User: The target is an HPt domain-containing protein from Arthrobacter, possibly just one domain of it: MAAHDLPPLLDLTQLWAMESDFPSPEPVHRFVEDFILIWNDRLMRLRSALADGDHPTAVNVLLGIKVSSVMIGAKQLRYVAGNIEAELRGGTAEVTESLLDALAECGTQTIHQLSREYLHRTSLYG

The starting design is a 65-residue minibinder: MEEEIKSEEELKKEFEKTFEKLLKKAKEELSDKEIEQALKEDPELFKFVERFKEALEKAKKKKKA

Where do they meet?

Reply: The binder's three helices cover a mostly helical site. Target F22, P27, F31, L63, V67, V70 and M71 form a nonpolar surface, bordered by charged residues such as R42, R45, K66 and R78. All structures and binding effects here are computed, not measured.

User: The first design carries L30Q, E34D, I35F and A38P. Loop residue L30 rests on target K66, V67 and V70. In helix 2, E34 pairs with target K66, I35 grazes V67, and A38 contacts L63 and V67. How does it compare with the starting baseline?

Reply: It is a much poorer predicted binder, with no reliable pose. Proline may disrupt helix 2 and glutamine may suit the nonpolar patch badly, but the effects cannot be separated.

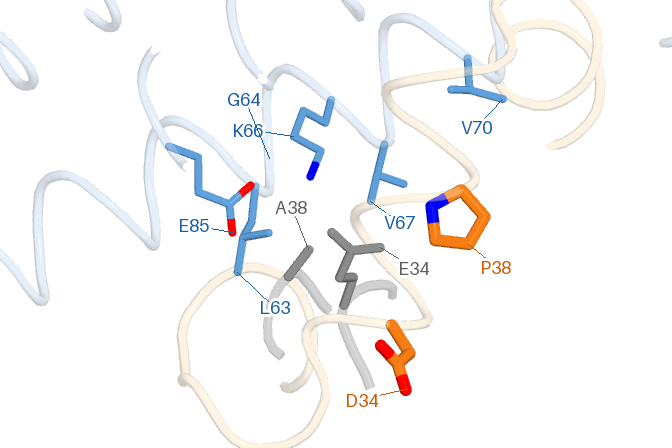
E34D and A38P are overlaid on the earlier pose near target L63, K66 and V67, with old side chains gray, new ones orange and target residues blue. Dashes in these pictures mark polar contacts in a single prediction; the text goes by what most predictions agree on, which may be fewer bonds.

User: What about L22K with A38L? In helix 1, L22 touches target M18, F22 and M71, while A38 faces target L63 and V67.

Reply: The pair is predicted to weaken binding greatly, and the binder's placement becomes uncertain. Burying lysine's charge is probably costly, and leucine may be too bulky at position 38.

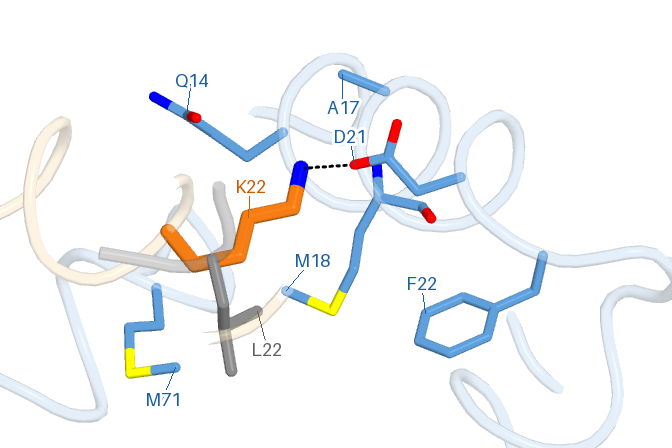
L22K is shown beside target M18, F22 and M71.

User: Next are I35A and Q37A in helix 2. I35 only brushes target V67; Q37 hydrogen-bonds to target N60 and touches L63.

Reply: Predicted binding is far weaker, with no dependable pose to inspect. Perhaps I35 supports the binder's own fold, though neither mutation is tested alone.

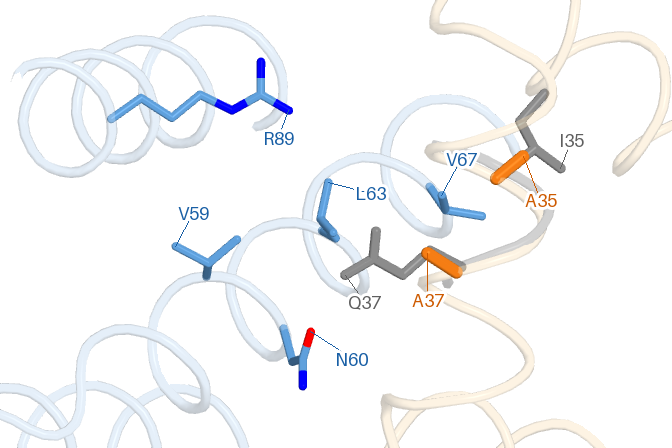
Q37A and I35A appear with target N60, L63 and V67.

User: And E41S, where the helix 2 glutamate lies against target N60?

Reply: Predicted binding is essentially unchanged, so the baseline stays. Serine keeps the contact and adds a hydrogen bond to target N60, which may merely replace one with water.

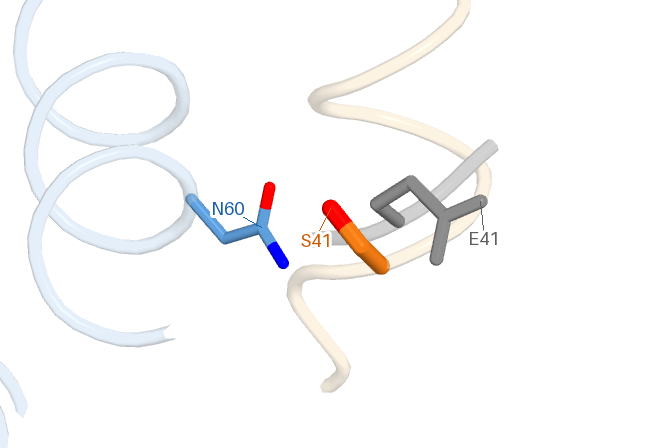
E41S is shown next to target N60.

User: E34K reverses a charge. E34 touches target L63 and forms a salt bridge with K66, but also sits near E85. What happens?

Reply: This mutation alone makes a much poorer predicted binder that cannot be placed confidently. Repulsion from target K66 plausibly outweighs any attraction to E85.

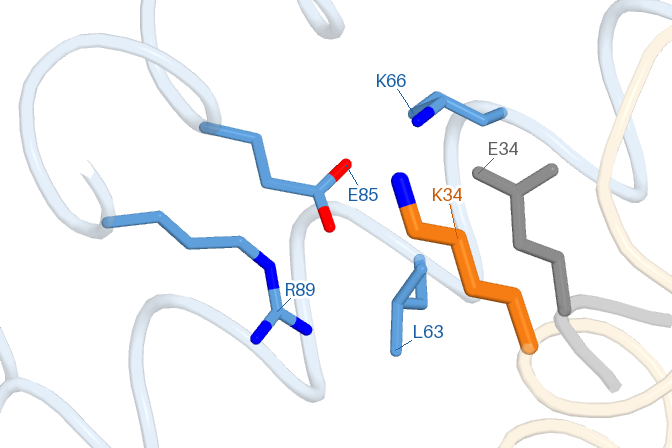
E34K appears among target L63, K66, E85 and R89.

User: What does L23I do in helix 1, where leucine contacts target M71?

Reply: It leaves predicted binding about level and is not kept. Isoleucine makes no consistent target contact, suggesting that this one contributes little.

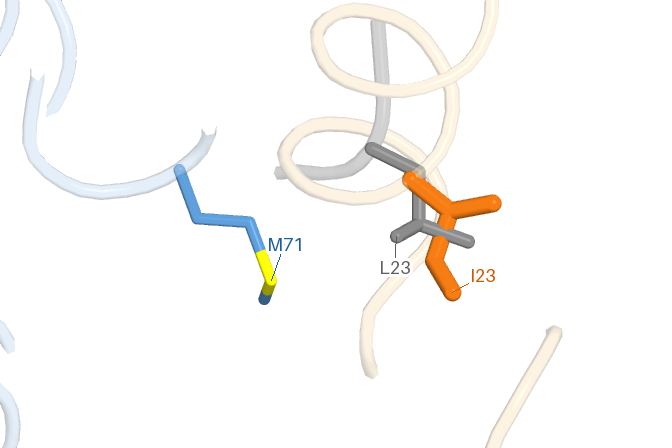
L23I is shown with target M71.

User: In helix 3, F48 leans on target F31. How does F48L fare?

Reply: It is predicted to strengthen binding greatly and becomes the baseline. Leucine reaches target F31, D34, F35 and I38. The smaller, branched side chain probably settles against this target helix more snugly than the rigid ring.

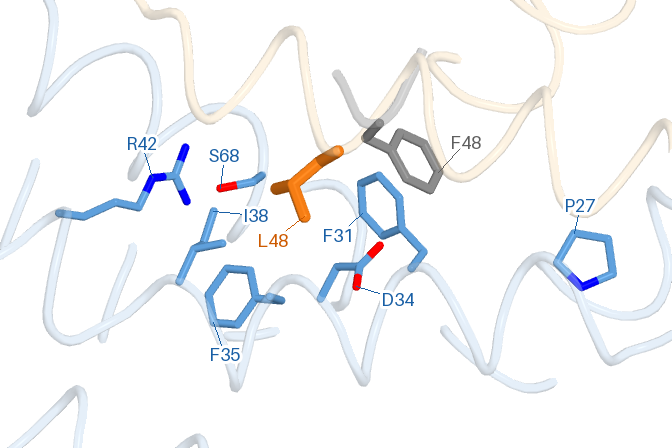
F48L appears with target F31, D34, F35 and I38.

User: Now take K25E, D42S, L48F and A59P. K25 in helix 1 touches target Q14 and V70, and loop residue D42 pairs with target R42 and R45. L48 has the contacts just described, and A59 in helix 3 grazes target S24.

Reply: This is a far poorer predicted binder. The pose shifts: E25 pairs with target K75 and R78, S42 only hydrogen-bonds to target R42, and F48 moves toward target M18 and F22. Losing leucine's fit and aspartate's salt bridges may outweigh the gains, and proline may strain the helix.

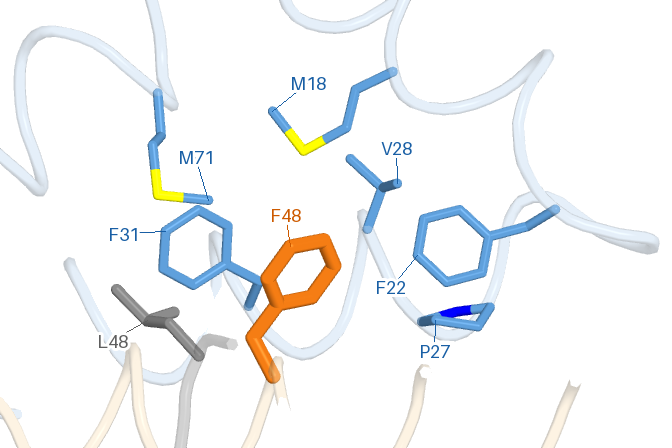
L48F is shown near target M18, F22 and F31, with the old binder laid onto the new pose.

User: What about L45A and A55D in helix 3? L45 covers target G64, V67 and S68, and A55 meets target P27 and R30.

Reply: Together they are predicted to weaken binding. D55 gains a salt bridge with target R30, but A45 reaches only target G64. Shortening the leucine likely leaves a gap.

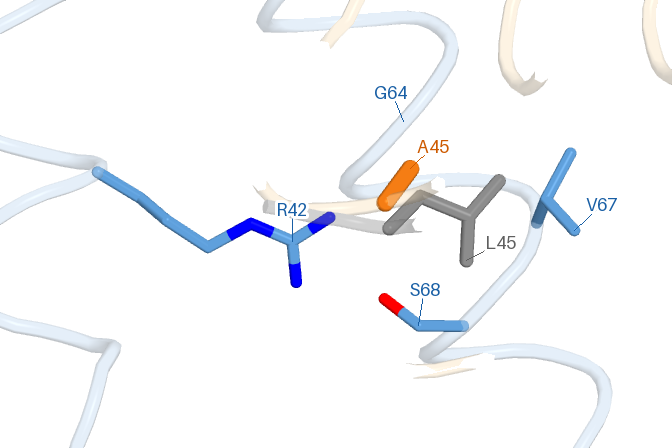
L45A appears opposite target G64, V67 and S68.

User: The next design combines A26P, Q37R, F52L and A59V. A26 in helix 1 skims target V67, V70 and M71, and Q37 bonds to target N60. In helix 3, F52 sits among target F22, P27, V28 and F31, while A59 grazes S24.

Reply: It is a poorer predicted binder. R37 keeps the hydrogen bond but approaches positive target R89, L52 trades target V28 for M18, and V59 makes only glancing contacts. P26 has no steady contact and may distort its helix, one of several possible causes.

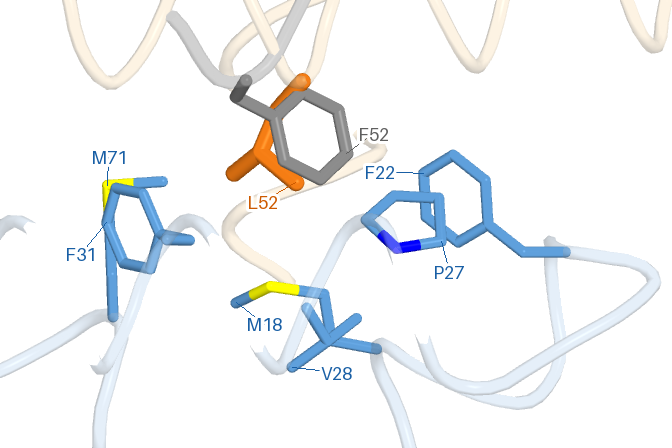
F52L is shown with target M18, F22, P27, V28 and F31.

User: And L30F with K60I? L30 lies on target K66, V67 and V70, whereas K60 in helix 3 has no lasting target contact.

Reply: The result is a better predicted binder, and both mutations join the baseline. F30 keeps those contacts and adds target L63, while I60 just brushes target P23. The ring's wider nonpolar coverage is a plausible reason, although it is not tested separately.

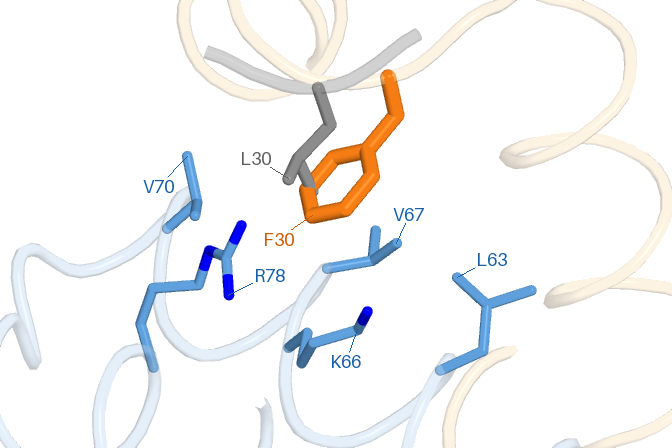
L30F appears against target L63, K66, V67 and V70.

User: Next come Q37R, E44D, K47F and K63A. Q37 still bonds to target N60. In helix 3, E44 touches target I38 and R42 near D41, K47 has no steady partner, and K63 meets target P23.

Reply: The set is predicted to strengthen binding, so all four carry forward. D44 forms a salt bridge with target R45, and F47 lies against target D34 and I38. These gains may outweigh R37 losing the hydrogen bond and nearing target R89, and A63 retaining little contact.

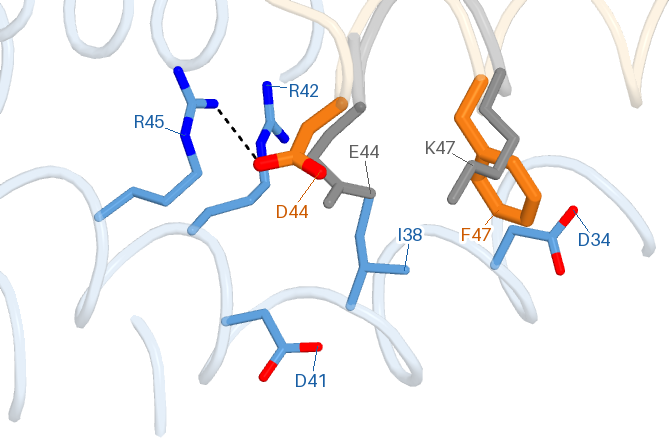
E44D and K47F are shown with target D34, I38, R42 and R45.

User: What does A55D do alone, with the alanine still against target P27 and R30?

Reply: Predicted binding hardly moves, and the baseline stands. Aspartate keeps both contacts, this time without a salt bridge. That points to L45A as the earlier liability, though the baselines differ.

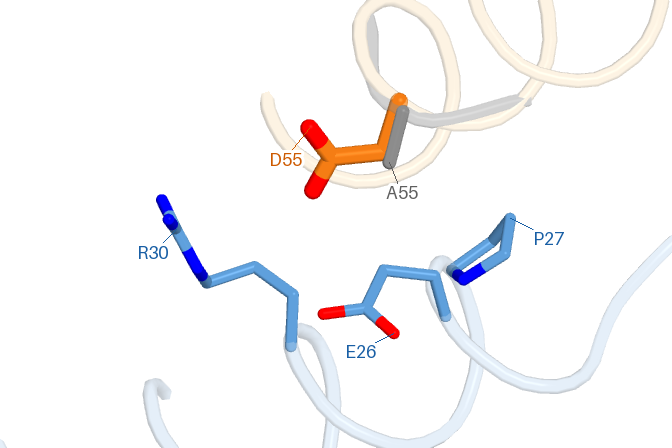
A55D appears beside target E26, P27 and R30.

User: Consider K25A, R51E, F52Y and I60V. K25 touches target Q14, and R51 in helix 3 pairs with target D34 near R30. F52 contacts target F22, P27, V28 and F31, and I60 brushes P23.

Reply: These make a poorer predicted binder. E51 pairs with target R30 but faces the like charge of D34, Y52 exchanges target F22 for M18, and A25 and V60 scarcely reach the target. The charge reversal may only swap one repulsion for another, and tyrosine's hydroxyl may suit its nonpolar surroundings poorly.

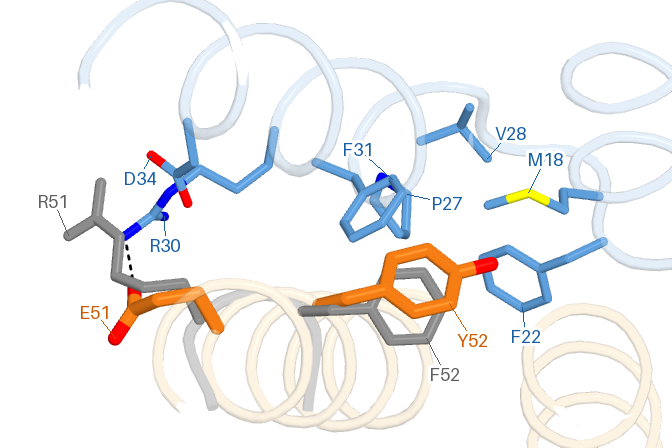
F52Y and R51E are shown with target F22, R30, F31 and D34.

User: How about A26L and F30I? A26 now contacts target M71, and F30 spans target L63, K66, V67 and V70.

Reply: Binding is predicted to weaken. L26 adds target V67 and V70, but I30 loses target L63. Reduced coverage or crowding by leucine could be responsible, since binder K21 and K25 also lose contacts.

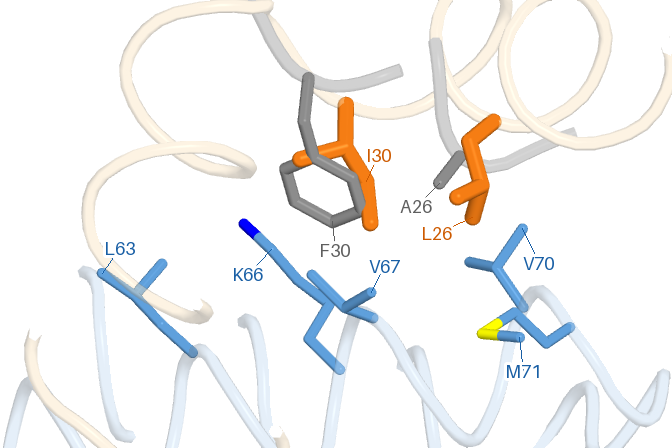
F30I and A26L appear with target L63, V67, V70 and M71.

User: Another design has K21Y, L22A, E34N and E41L. K21 in helix 1 bonds to the backbone of target D21 and touches F22. L22 meets target M71, E34 now only grazes target L63, and E41 contacts target N60.

Reply: It is a poorer predicted binder. Y21, N34 and L41 largely preserve the old contacts, but A22 nearly loses target M71. Lost nonpolar bulk may matter, though the contacts do not single out a cause.

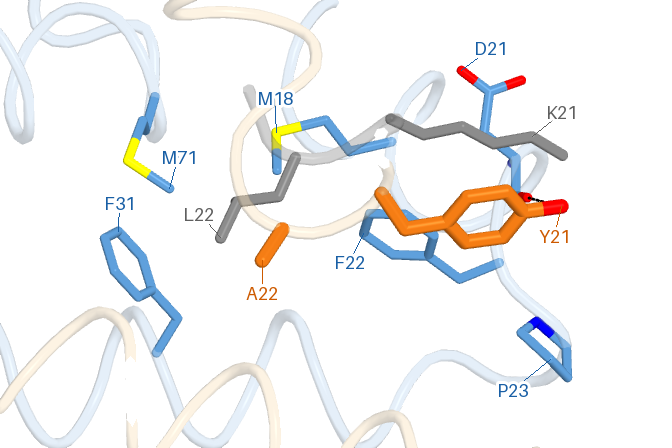
K21Y and L22A are shown near target D21, F22 and M71.

User: And L23M, now that L23 only skims target M71?

Reply: Predicted binding is about the same, so leucine stays. Methionine makes fuller contact with target M71, again suggesting that this contact counts for little.

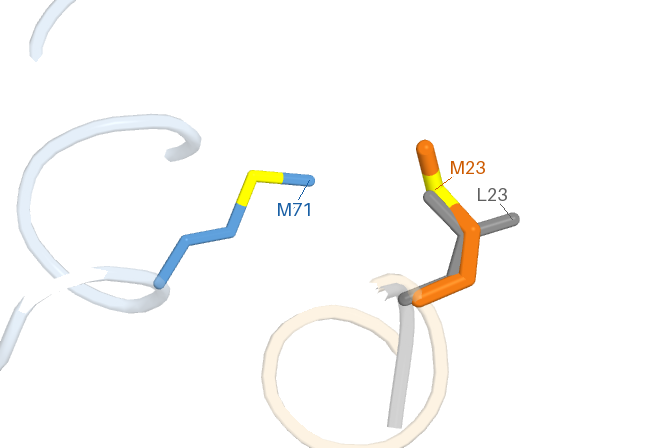
L23M appears next to target M71.

User: What about F52L alone, replacing the ring among target F22, P27, V28 and F31?

Reply: It is predicted to weaken binding. Leucine retains target P27 and F31 but loses F22 and V28, probably because it is too small to span the patch.

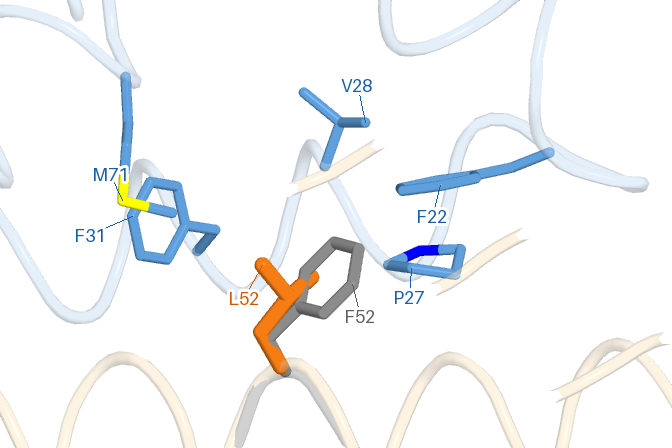
F52L is shown among target F22, P27, V28 and F31.

User: Which design is best overall?

Reply: The current baseline, carrying L30F, Q37R, E44D, K47F, F48L, K60I and K63A, is a far better predicted binder than the start and has a confidently modelled interface.

Its sequence is: MEEEIKSEEELKKEFEKTFEKLLKKAKEEFSDKEIERALKEDPDLFFLVERFKEALEKAIKKAKA

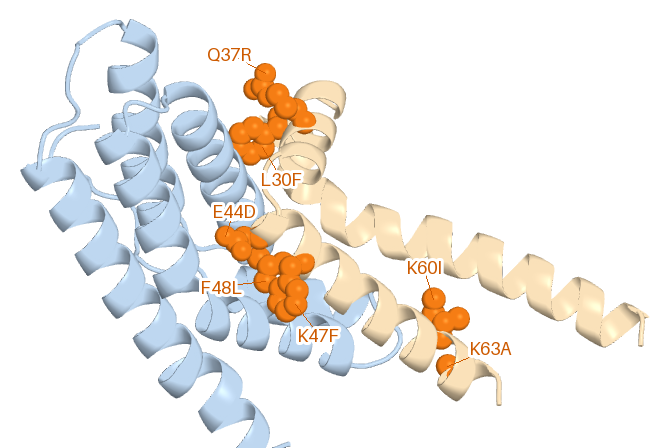
The whole final complex shows the target in pale blue and the binder in pale orange, with side chains that differ from the start as orange spheres.

User: What does this target want from a binder?

Reply: The predictions favor nonpolar side chains sized to each patch. The clearest cases are leucine at binder position 48, against target F31, F35 and I38, and phenylalanine at 52, against target F22, P27, V28 and F31. Combined mutations also suggest keeping phenylalanine at 30 and 47 and leucine at 22 and 45.

At the rim, they favor acidic binder residues at 42 and 44, facing target R42 and R45. Binder positions 23, 41 and 55 tolerate the single mutations tried.

They argue against lysine at binder position 34 and, less directly, against a charge at 22, proline within the helices, and trading close nonpolar packing for an extra salt bridge.